# A minibinder against 16S rRNA aminocarboxypropyltransferase

Our starting design is an 88-residue minibinder that meets its target, 16S rRNA aminocarboxypropyltransferase, with a helix and a sheet. Every structure and binding effect here is a computational prediction, with no experiment behind it.

Target sequence, possibly a single domain: MKDFRLHIYHARQCDPKKCTGKRLKKFDLVRLHEKIHSLPKGSILLDPMAEKSLSPADSKISDMIVLDCSWNTVEEIFPKLLRRKLQHRALPYLLASNPVNFGKPFKLNSAEAFAAALYILGNKDQAEKILSKFRWGHTFLELNREPLEDYSKANNSEDIIQIQNEYI

Starting binder: MNLSKNSKDAREEILVLSVARQIRAKLRQMDLDDIDGFTETINLGGKDFTVTVEVLPNEDDDDNYKIVKGEIEVDGNEYIFFARIDKQ

This is the structural model for those sequences.
Amino acid sequence: MKDFRLHIYHARQCDPKKCTGKRLKKFDLVRLHEKIHSLPKGSILLDPMAEKSLSPADSKISDMIVLDCSWNTVEEIFPKLLRRKLQHRALPYLLASNPVNFGKPFKLNSAEAFAAALYILGNKDQAEKILSKFRWGHTFLELNREPLEDYSKANNSEDIIQIQNEYI
Amino acid sequence: MNLSKNSKDAREEILVLSVARQIRAKLRQMDLDDIDGFTETINLGGKDFTVTVEVLPNEDDDDNYKIVKGEIEVDGNEYIFFARIDKQ
Repeated sequence: MKDFRLHIYHARQCDPKKCTGKRLKKFDLVRLHEKIHSLPKGSILLDPMAEKSLSPADSKISDMIVLDCSWNTVEEIFPKLLRRKLQHRALPYLLASNPVNFGKPFKLNSAEAFAAALYILGNKDQAEKILSKFRWGHTFLELNREPLEDYSKANNSEDIIQIQNEYI
Repeated sequence: MNLSKNSKDAREEILVLSVARQIRAKLRQMDLDDIDGFTETINLGGKDFTVTVEVLPNEDDDDNYKIVKGEIEVDGNEYIFFARIDKQ
């Protein structure tokens, strides 16, 4: 399976927090963006409030965007993002394994979000490659093995939503 | 996923997403010109969700769509979503 192109939008917010995006960029696994207009049109945008859940039906879209910015910055840029022709998708129920939010539902960092999306889209090798750059990374797949396998076998967004209800 | 400044648990977050879907569905059924700000309460899962919708200005002066900001308050927690509603 051809690898997905991974994009992080960050608005100068990598100062006191862990810079997951810079680590991924160091290994040439992502492209960092500071301007909305540089984001590829038609990309998947991982949007926690999106109406559609990400599913295997999205696997033909080759570009994927994660937002890595503060809450205040998200409020400023999101109306601008909605003017682009992006495919907004929410990740389904999954547990974070990063040290800051260990065990918390939905509180994934950028690397976890990419890995979950890649796994659901069928590129498990790319998901593992992303997570391998973090000491806690293998735990994400171990913690979420059962739901990720079920999500990866779904047909569409509606199936994903039904499946996640079994894990809540 | 950082949906809210005050987010609490998975069940509340799932219900918030359902409330956002209901608001989006309501807005899509309306004529674009009739879409304006409003506040309403939705009871779901035994809780009251107070939703405030605000229409945001379009920077490109295109009147074929509107951007809205939704604020959902439940049990002292606040969640924000954005939606694009296209003219039908």

The binder's helix 1 runs from target P105 and F106 to the target loop carrying M49 and E51. Its strands 3 and 4 rest against the target's helical stretch from W71 to R83. Each step edits the reference, the best binder so far.

## The N-terminal end and the sheet

Q: Will S4->E, L56->A and E59->I let the binder engage the target more strongly?

A: No, less strongly, by prediction. In a binder loop, A56 gives up leucine's packing against target P79, while I59 only grazes target R83. In helix 1, E4 loses a faint touch on target W71, and binder M1 and L3 leave the target too. Lost nonpolar contact is a plausible cause. The starting design remains the reference.

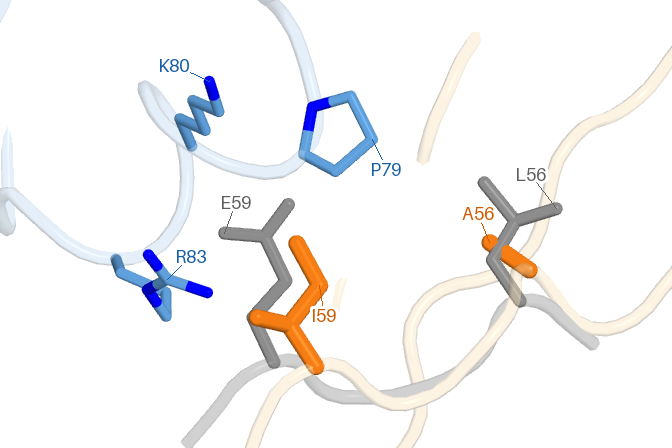
E59->I and L56->A near target P79, K80 and R83, with old side chains gray, new ones orange and target residues blue. The close-ups each come from a single predicted structure, whose polar contacts are dashed; the description keeps to bonds found in a majority of the models.

Q: Do R24->Y, I80->F and F82->L leave the binder's affinity intact?

A: No, predicted affinity drops sharply. In the reference, binder R24 in helix 1 hydrogen-bonds to the backbone of target M49, while binder I80 and F82 in strand 4 together cover target W71, E75, F78 and P79. The edited binder cannot be placed reliably, so we have no new contacts to interpret, and we drop it.

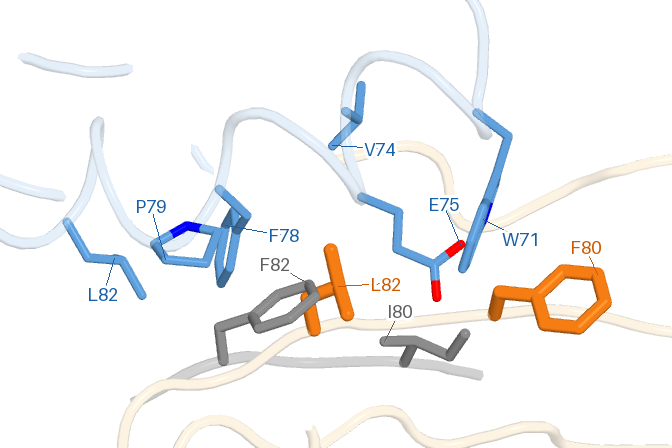
F82->L and I80->F beside target W71, V74, E75, F78, P79 and L82.

Q: What consequence do L3->F and L17->K have for binding?

A: Essentially none is predicted. Both lie in helix 1. F3 loses leucine's hold on target P48 and M49, and K17 trades packing on target M49 for a hydrogen bond to the backbone of target P48. Binder V16 now meets that methionine, so gains may offset losses. The reference stands.

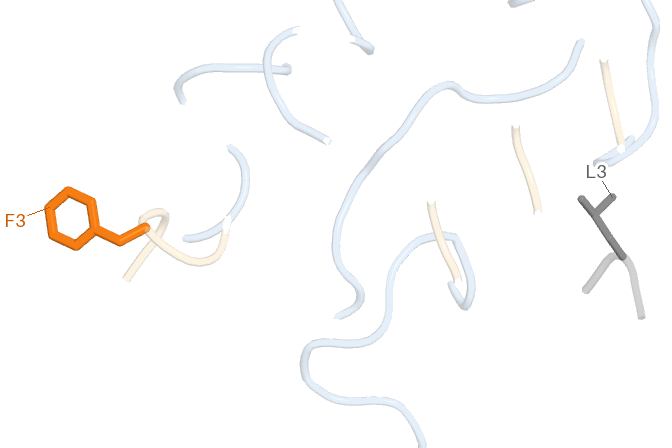
L3->F, with the old binder laid onto the new pose and no target residue close enough to draw.

## Helix 1 and the neighboring strands

Q: Suppose E13->H and R84->M were present. Would this become a poorer binder?

A: No, a far better one, as modelled. H13 in helix 1 still lies against target F106, though the salt bridge to target K107 is gone. In strand 4, M84 settles on target L82, which arginine only brushed. The pose shifts: binder N6 bonds to the backbone of target G103, binder D9 and V16 meet target P105 and M49, and binder M1 and L3 let go.

A ring against phenylalanine and a nonpolar chain against leucine both make chemical sense, but we cannot divide the credit. This becomes the reference.

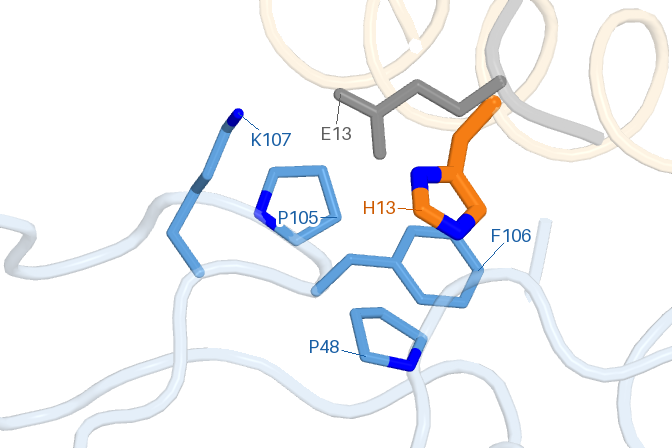
E13->H beside target P48, P105, F106 and K107.

Q: Is binding preserved, improved or reduced following V16->N, R24->H and I67->V?

A: Greatly reduced, in the prediction. In helix 1, polar N16 hardly reaches target M49, and H24 stays against target E51 but loses the backbone bond to target M49. In strand 3, the smaller V67 keeps target F78 and L82 but misses P79. New backbone bonds from binder R21 to target A50 and E51 apparently cannot compensate. We discard these edits.

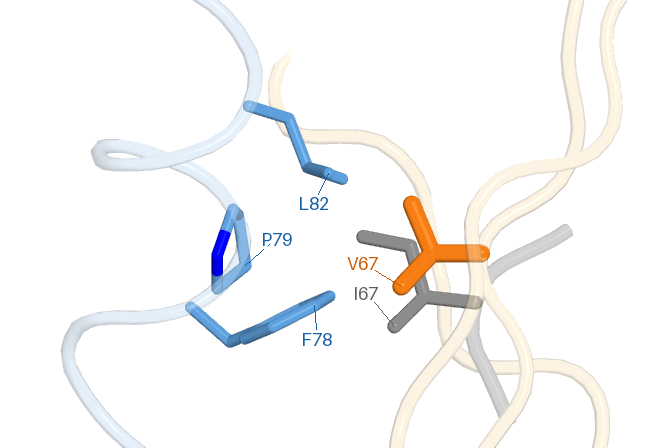
I67->V beside target F78, P79 and L82.

Q: True or false: I14->D and F81->Q strengthen binding.

A: False; computed binding gets much weaker. D14 in helix 1 keeps target I168 but loses F106, and Q81 in strand 4 still meets target M49. Both put polar groups against nonpolar surfaces, probably shedding water for little return. Binder R24 also swaps its backbone bond for a salt bridge to target E51. The reference is unchanged.

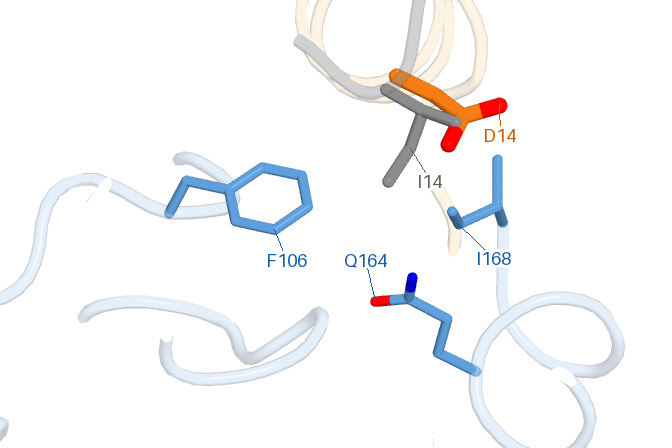
I14->D beside target F106, Q164 and I168.

## The sheet against target W71 and E75

Q: Will K69->R and I80->V let the binder engage the target more strongly?

A: No, about as strongly, we predict. R69 in strand 3 retains the salt bridge to target E75, though not lysine's packing, and V80 in strand 4 still rests on target W71. Keeping each side chain's character seems sufficient here. We stay with the reference.

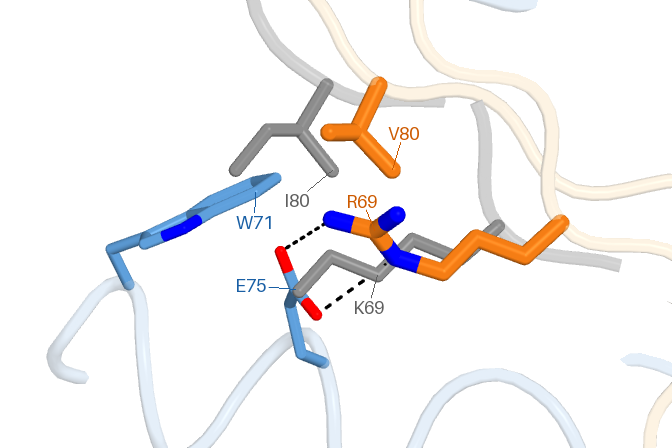
I80->V and K69->R beside target W71 and E75.

Q: Do I80->E, F82->L and A83->I, all in strand 4, leave affinity intact?

A: No, expected affinity drops. E80 gains a hydrogen bond to target W71 but brings negative charge close to target E75. L82 reaches the same target residues as phenylalanine, W71, V74, E75 and F78, with less bulk. I83, like alanine, only skims target F78. Repulsion or a looser fit could be responsible, and none of these is kept.

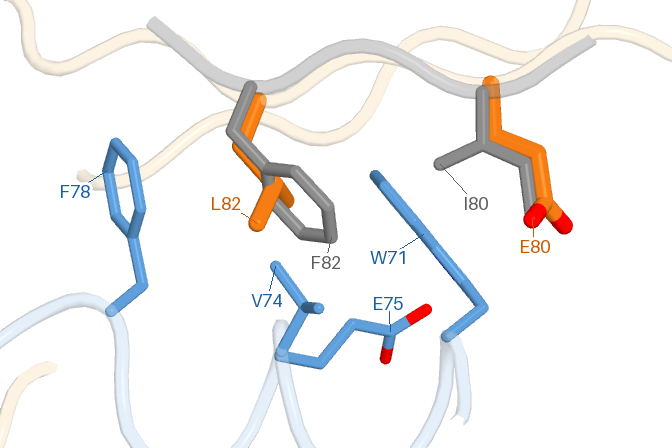
F82->L and I80->E beside target W71, V74, E75 and F78.

## Around target M49

Q: What consequence do R24->I and Y65->F have for binding?

A: Predicted binding becomes weaker. I24 lies against target E51, but its side chain cannot hydrogen-bond to the backbone of target M49. F65 in strand 3 adds only a faint touch on target L82. As with histidine at binder position 24, binder R21 picks up backbone bonds without rescuing the design, which suggests that R24 is hard to replace. The reference holds.

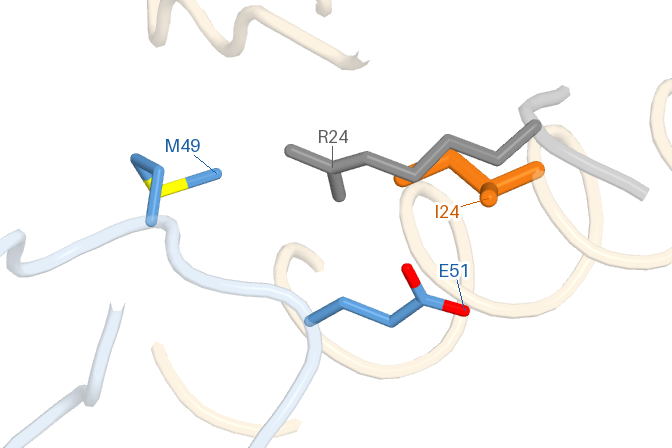
R24->I beside target M49 and E51.

Q: Suppose H13->E and L17->I were present. Would this become a poorer binder?

A: Yes, a much poorer one, by prediction. E13 restores the salt bridge to target K107, while I17, branched close to its backbone, only brushes target P48, M49 and A50. The pose shifts, and binder N6 and D9 lose target G103 and P105. This hints that H13 helps seat the helix, though the edit at 17 clouds the comparison. We keep neither edit.

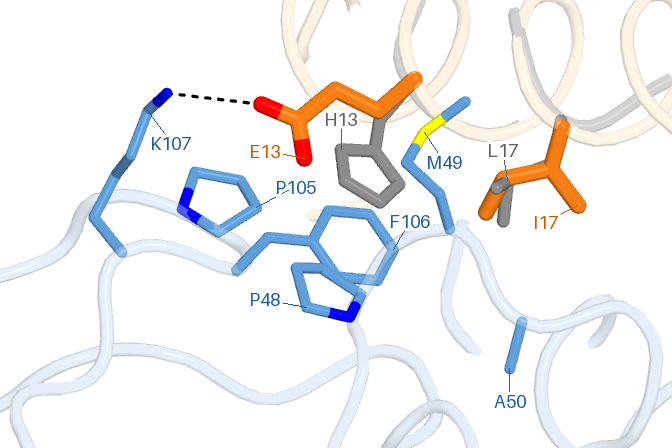
H13->E and L17->I beside target P48, M49, A50, P105, F106 and K107.

Q: Is binding preserved, improved or reduced following F81->I and F82->Q?

A: Sharply reduced, as computed. I81 still meets target M49, but binder V16 no longer does. Q82 keeps target E75 and F78 while losing W71 and V74. These strand 4 sites probably favor broad aromatic rings, and we retain both phenylalanines.

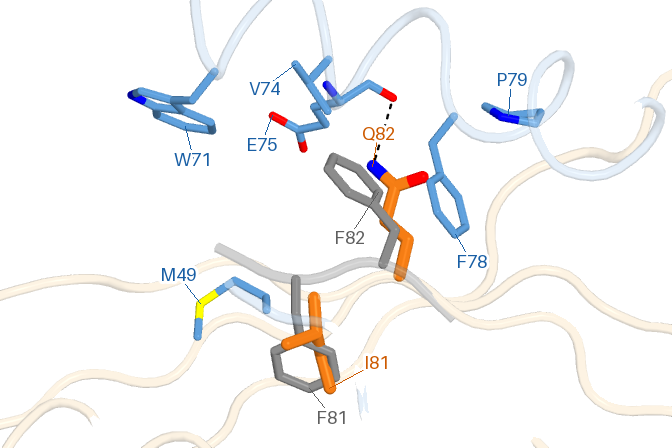
F82->Q and F81->I beside target M49, W71, V74, E75, F78 and P79.

## Helix 1 and the binder's loops

Q: True or false: I14->V, E59->P and D60->E strengthen binding.

A: True, predicted binding improves. V14 releases target I168 but stays on F106 and, unlike aspartate, remains nonpolar. In the loop, P59 nestles against target P79, where glutamate had no lasting contact, and E60 maintains the salt bridge to target R83. Binder R21 also gains packing on target E51. Proline may steady the loop, although its effect is not isolated. This is our new reference.

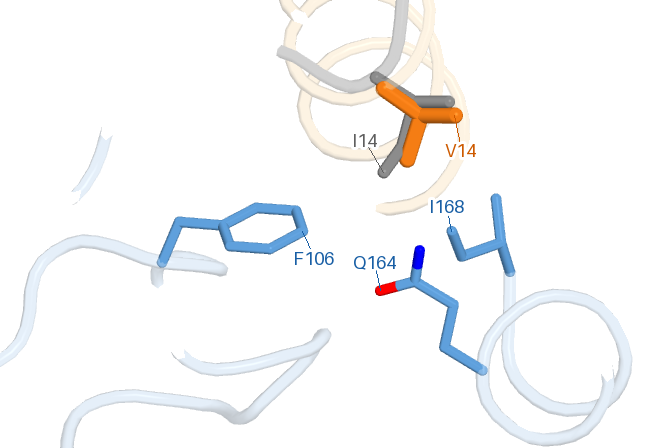
I14->V beside target F106, Q164 and I168.

Q: Will D9->S, L17->V and N58->D let the binder engage the target more strongly?

A: No, less strongly, as modelled. In helix 1, S9 slips back from target P105 and V17 from target M49. Loop position 58 has no stable contact either way. Valine at 17 echoes isoleucine, whereas lysine was tolerated, so reach may matter there. We set these edits aside.

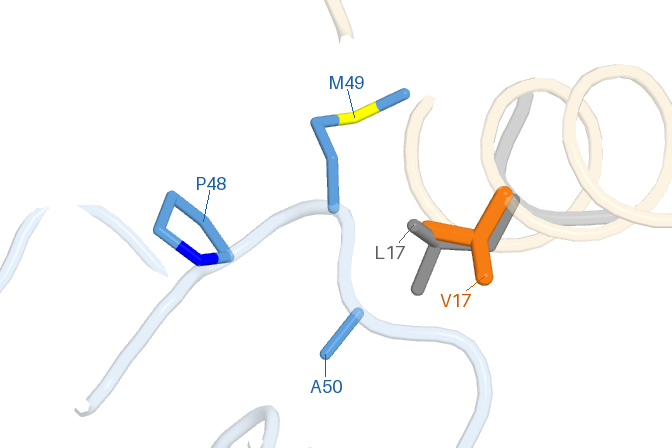
L17->V beside target P48, M49 and A50.

Q: Do A10->I and R28->Y, both in helix 1, leave affinity intact?

A: No, predicted affinity falls steeply. I10 meets the same target residues as alanine, Y93, P105 and I168, so its bulk may simply crowd them. Y28 replaces the salt bridge to target E51 with a hydrogen bond, and binder R21 loses its packing there. Either edit could be costly, and the reference stays.

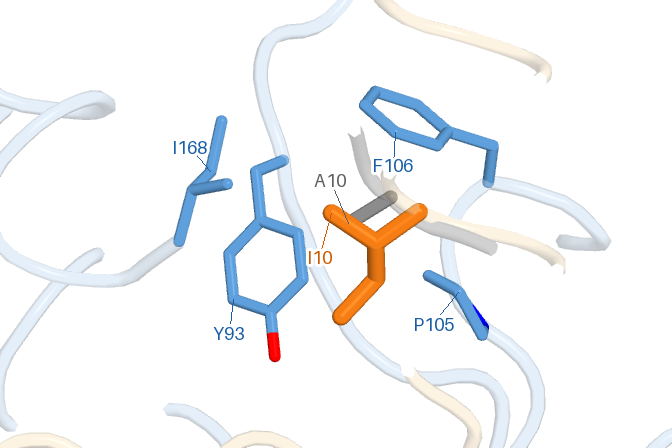
A10->I beside target Y93, P105, F106 and I168.

Q: What consequence do N2->S, V16->A and E40->Q have for binding?

A: Little or none is expected. Binder positions 2, near the N-terminus, and 40, in strand 1, make no lasting contact before or after. A16 largely gives up target M49, so that contact looks dispensable, and the earlier loss with asparagine here may reflect its polarity or its companion edits. We keep the reference.

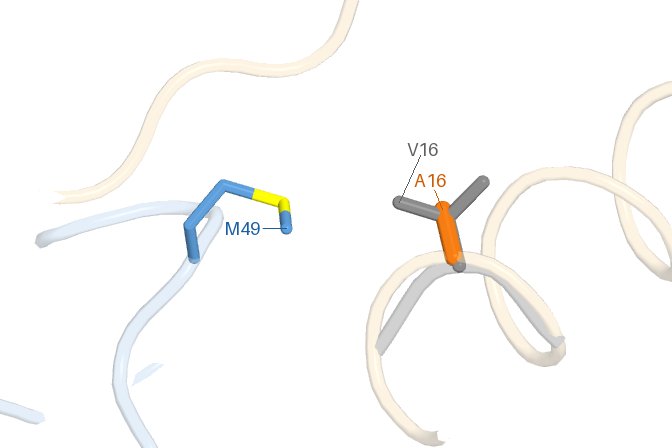
V16->A beside target M49.

Q: Suppose A10->L, K69->Y and Y79->E were present. Would this become a poorer binder?

A: Yes, far poorer, by prediction. The edits enlarge the alanine against target Y93, P105 and I168, remove the charge paired with target E75, and put an acid where strand 4 covered target M49. No dependable pose emerges, so contacts cannot tell us which matters most. We discard them.

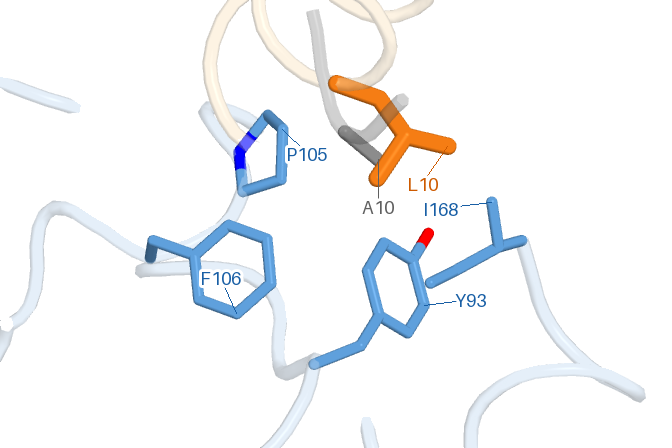
A10->L beside target Y93, P105, F106 and I168.

## What this target wants from a binder

The best design carries E13->H, I14->V, E59->P, D60->E and R84->M. It has a confidently modelled interface and is predicted to bind far better than the start.

Final binder: MNLSKNSKDAREHVLVLSVARQIRAKLRQMDLDDIDGFTETINLGGKDFTVTVEVLPNPEDDDNYKIVKGEIEVDGNEYIFFAMIDKQ

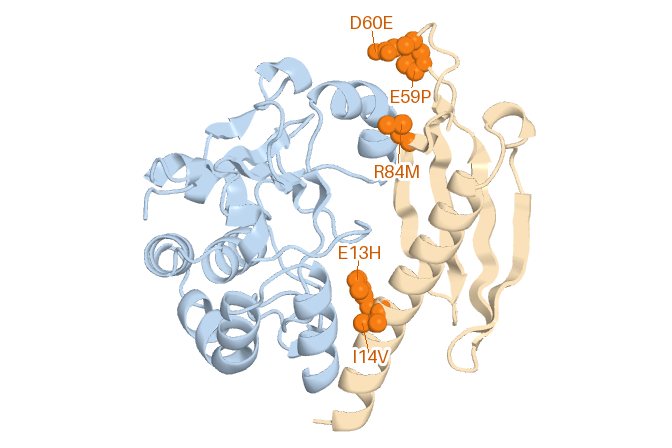
The final complex, target pale blue and binder pale orange, with side chains that differ from the start as orange spheres.

Because the edits came in groups, these preferences are inferences. Along binder helix 1, the predictions favor a small residue at 10, histidine at 13 and a nonpolar residue at 14 against the target's P105 and F106 patch. They also favor leucine's reach at 17, and arginines at 24 and 28 for the target's M49 backbone and E51.

On the binder's sheet, they favor phenylalanine at 81 against target M49 and at 82 against target W71, V74 and F78. Isoleucine or valine suits binder position 80, a positive charge at 69 faces target E75, and methionine at 84 covers target L82. In the binder's loop, the favored design sets proline at 59 against target P79 and an acid at 60 against target R83.

For the binder, the predictions discourage bulk at 10, short branched chains at 17, polar groups at 14, 81 and 82, an acid at 80, and giving up R24. An added hydrogen bond or salt bridge does not by itself promise stronger predicted binding.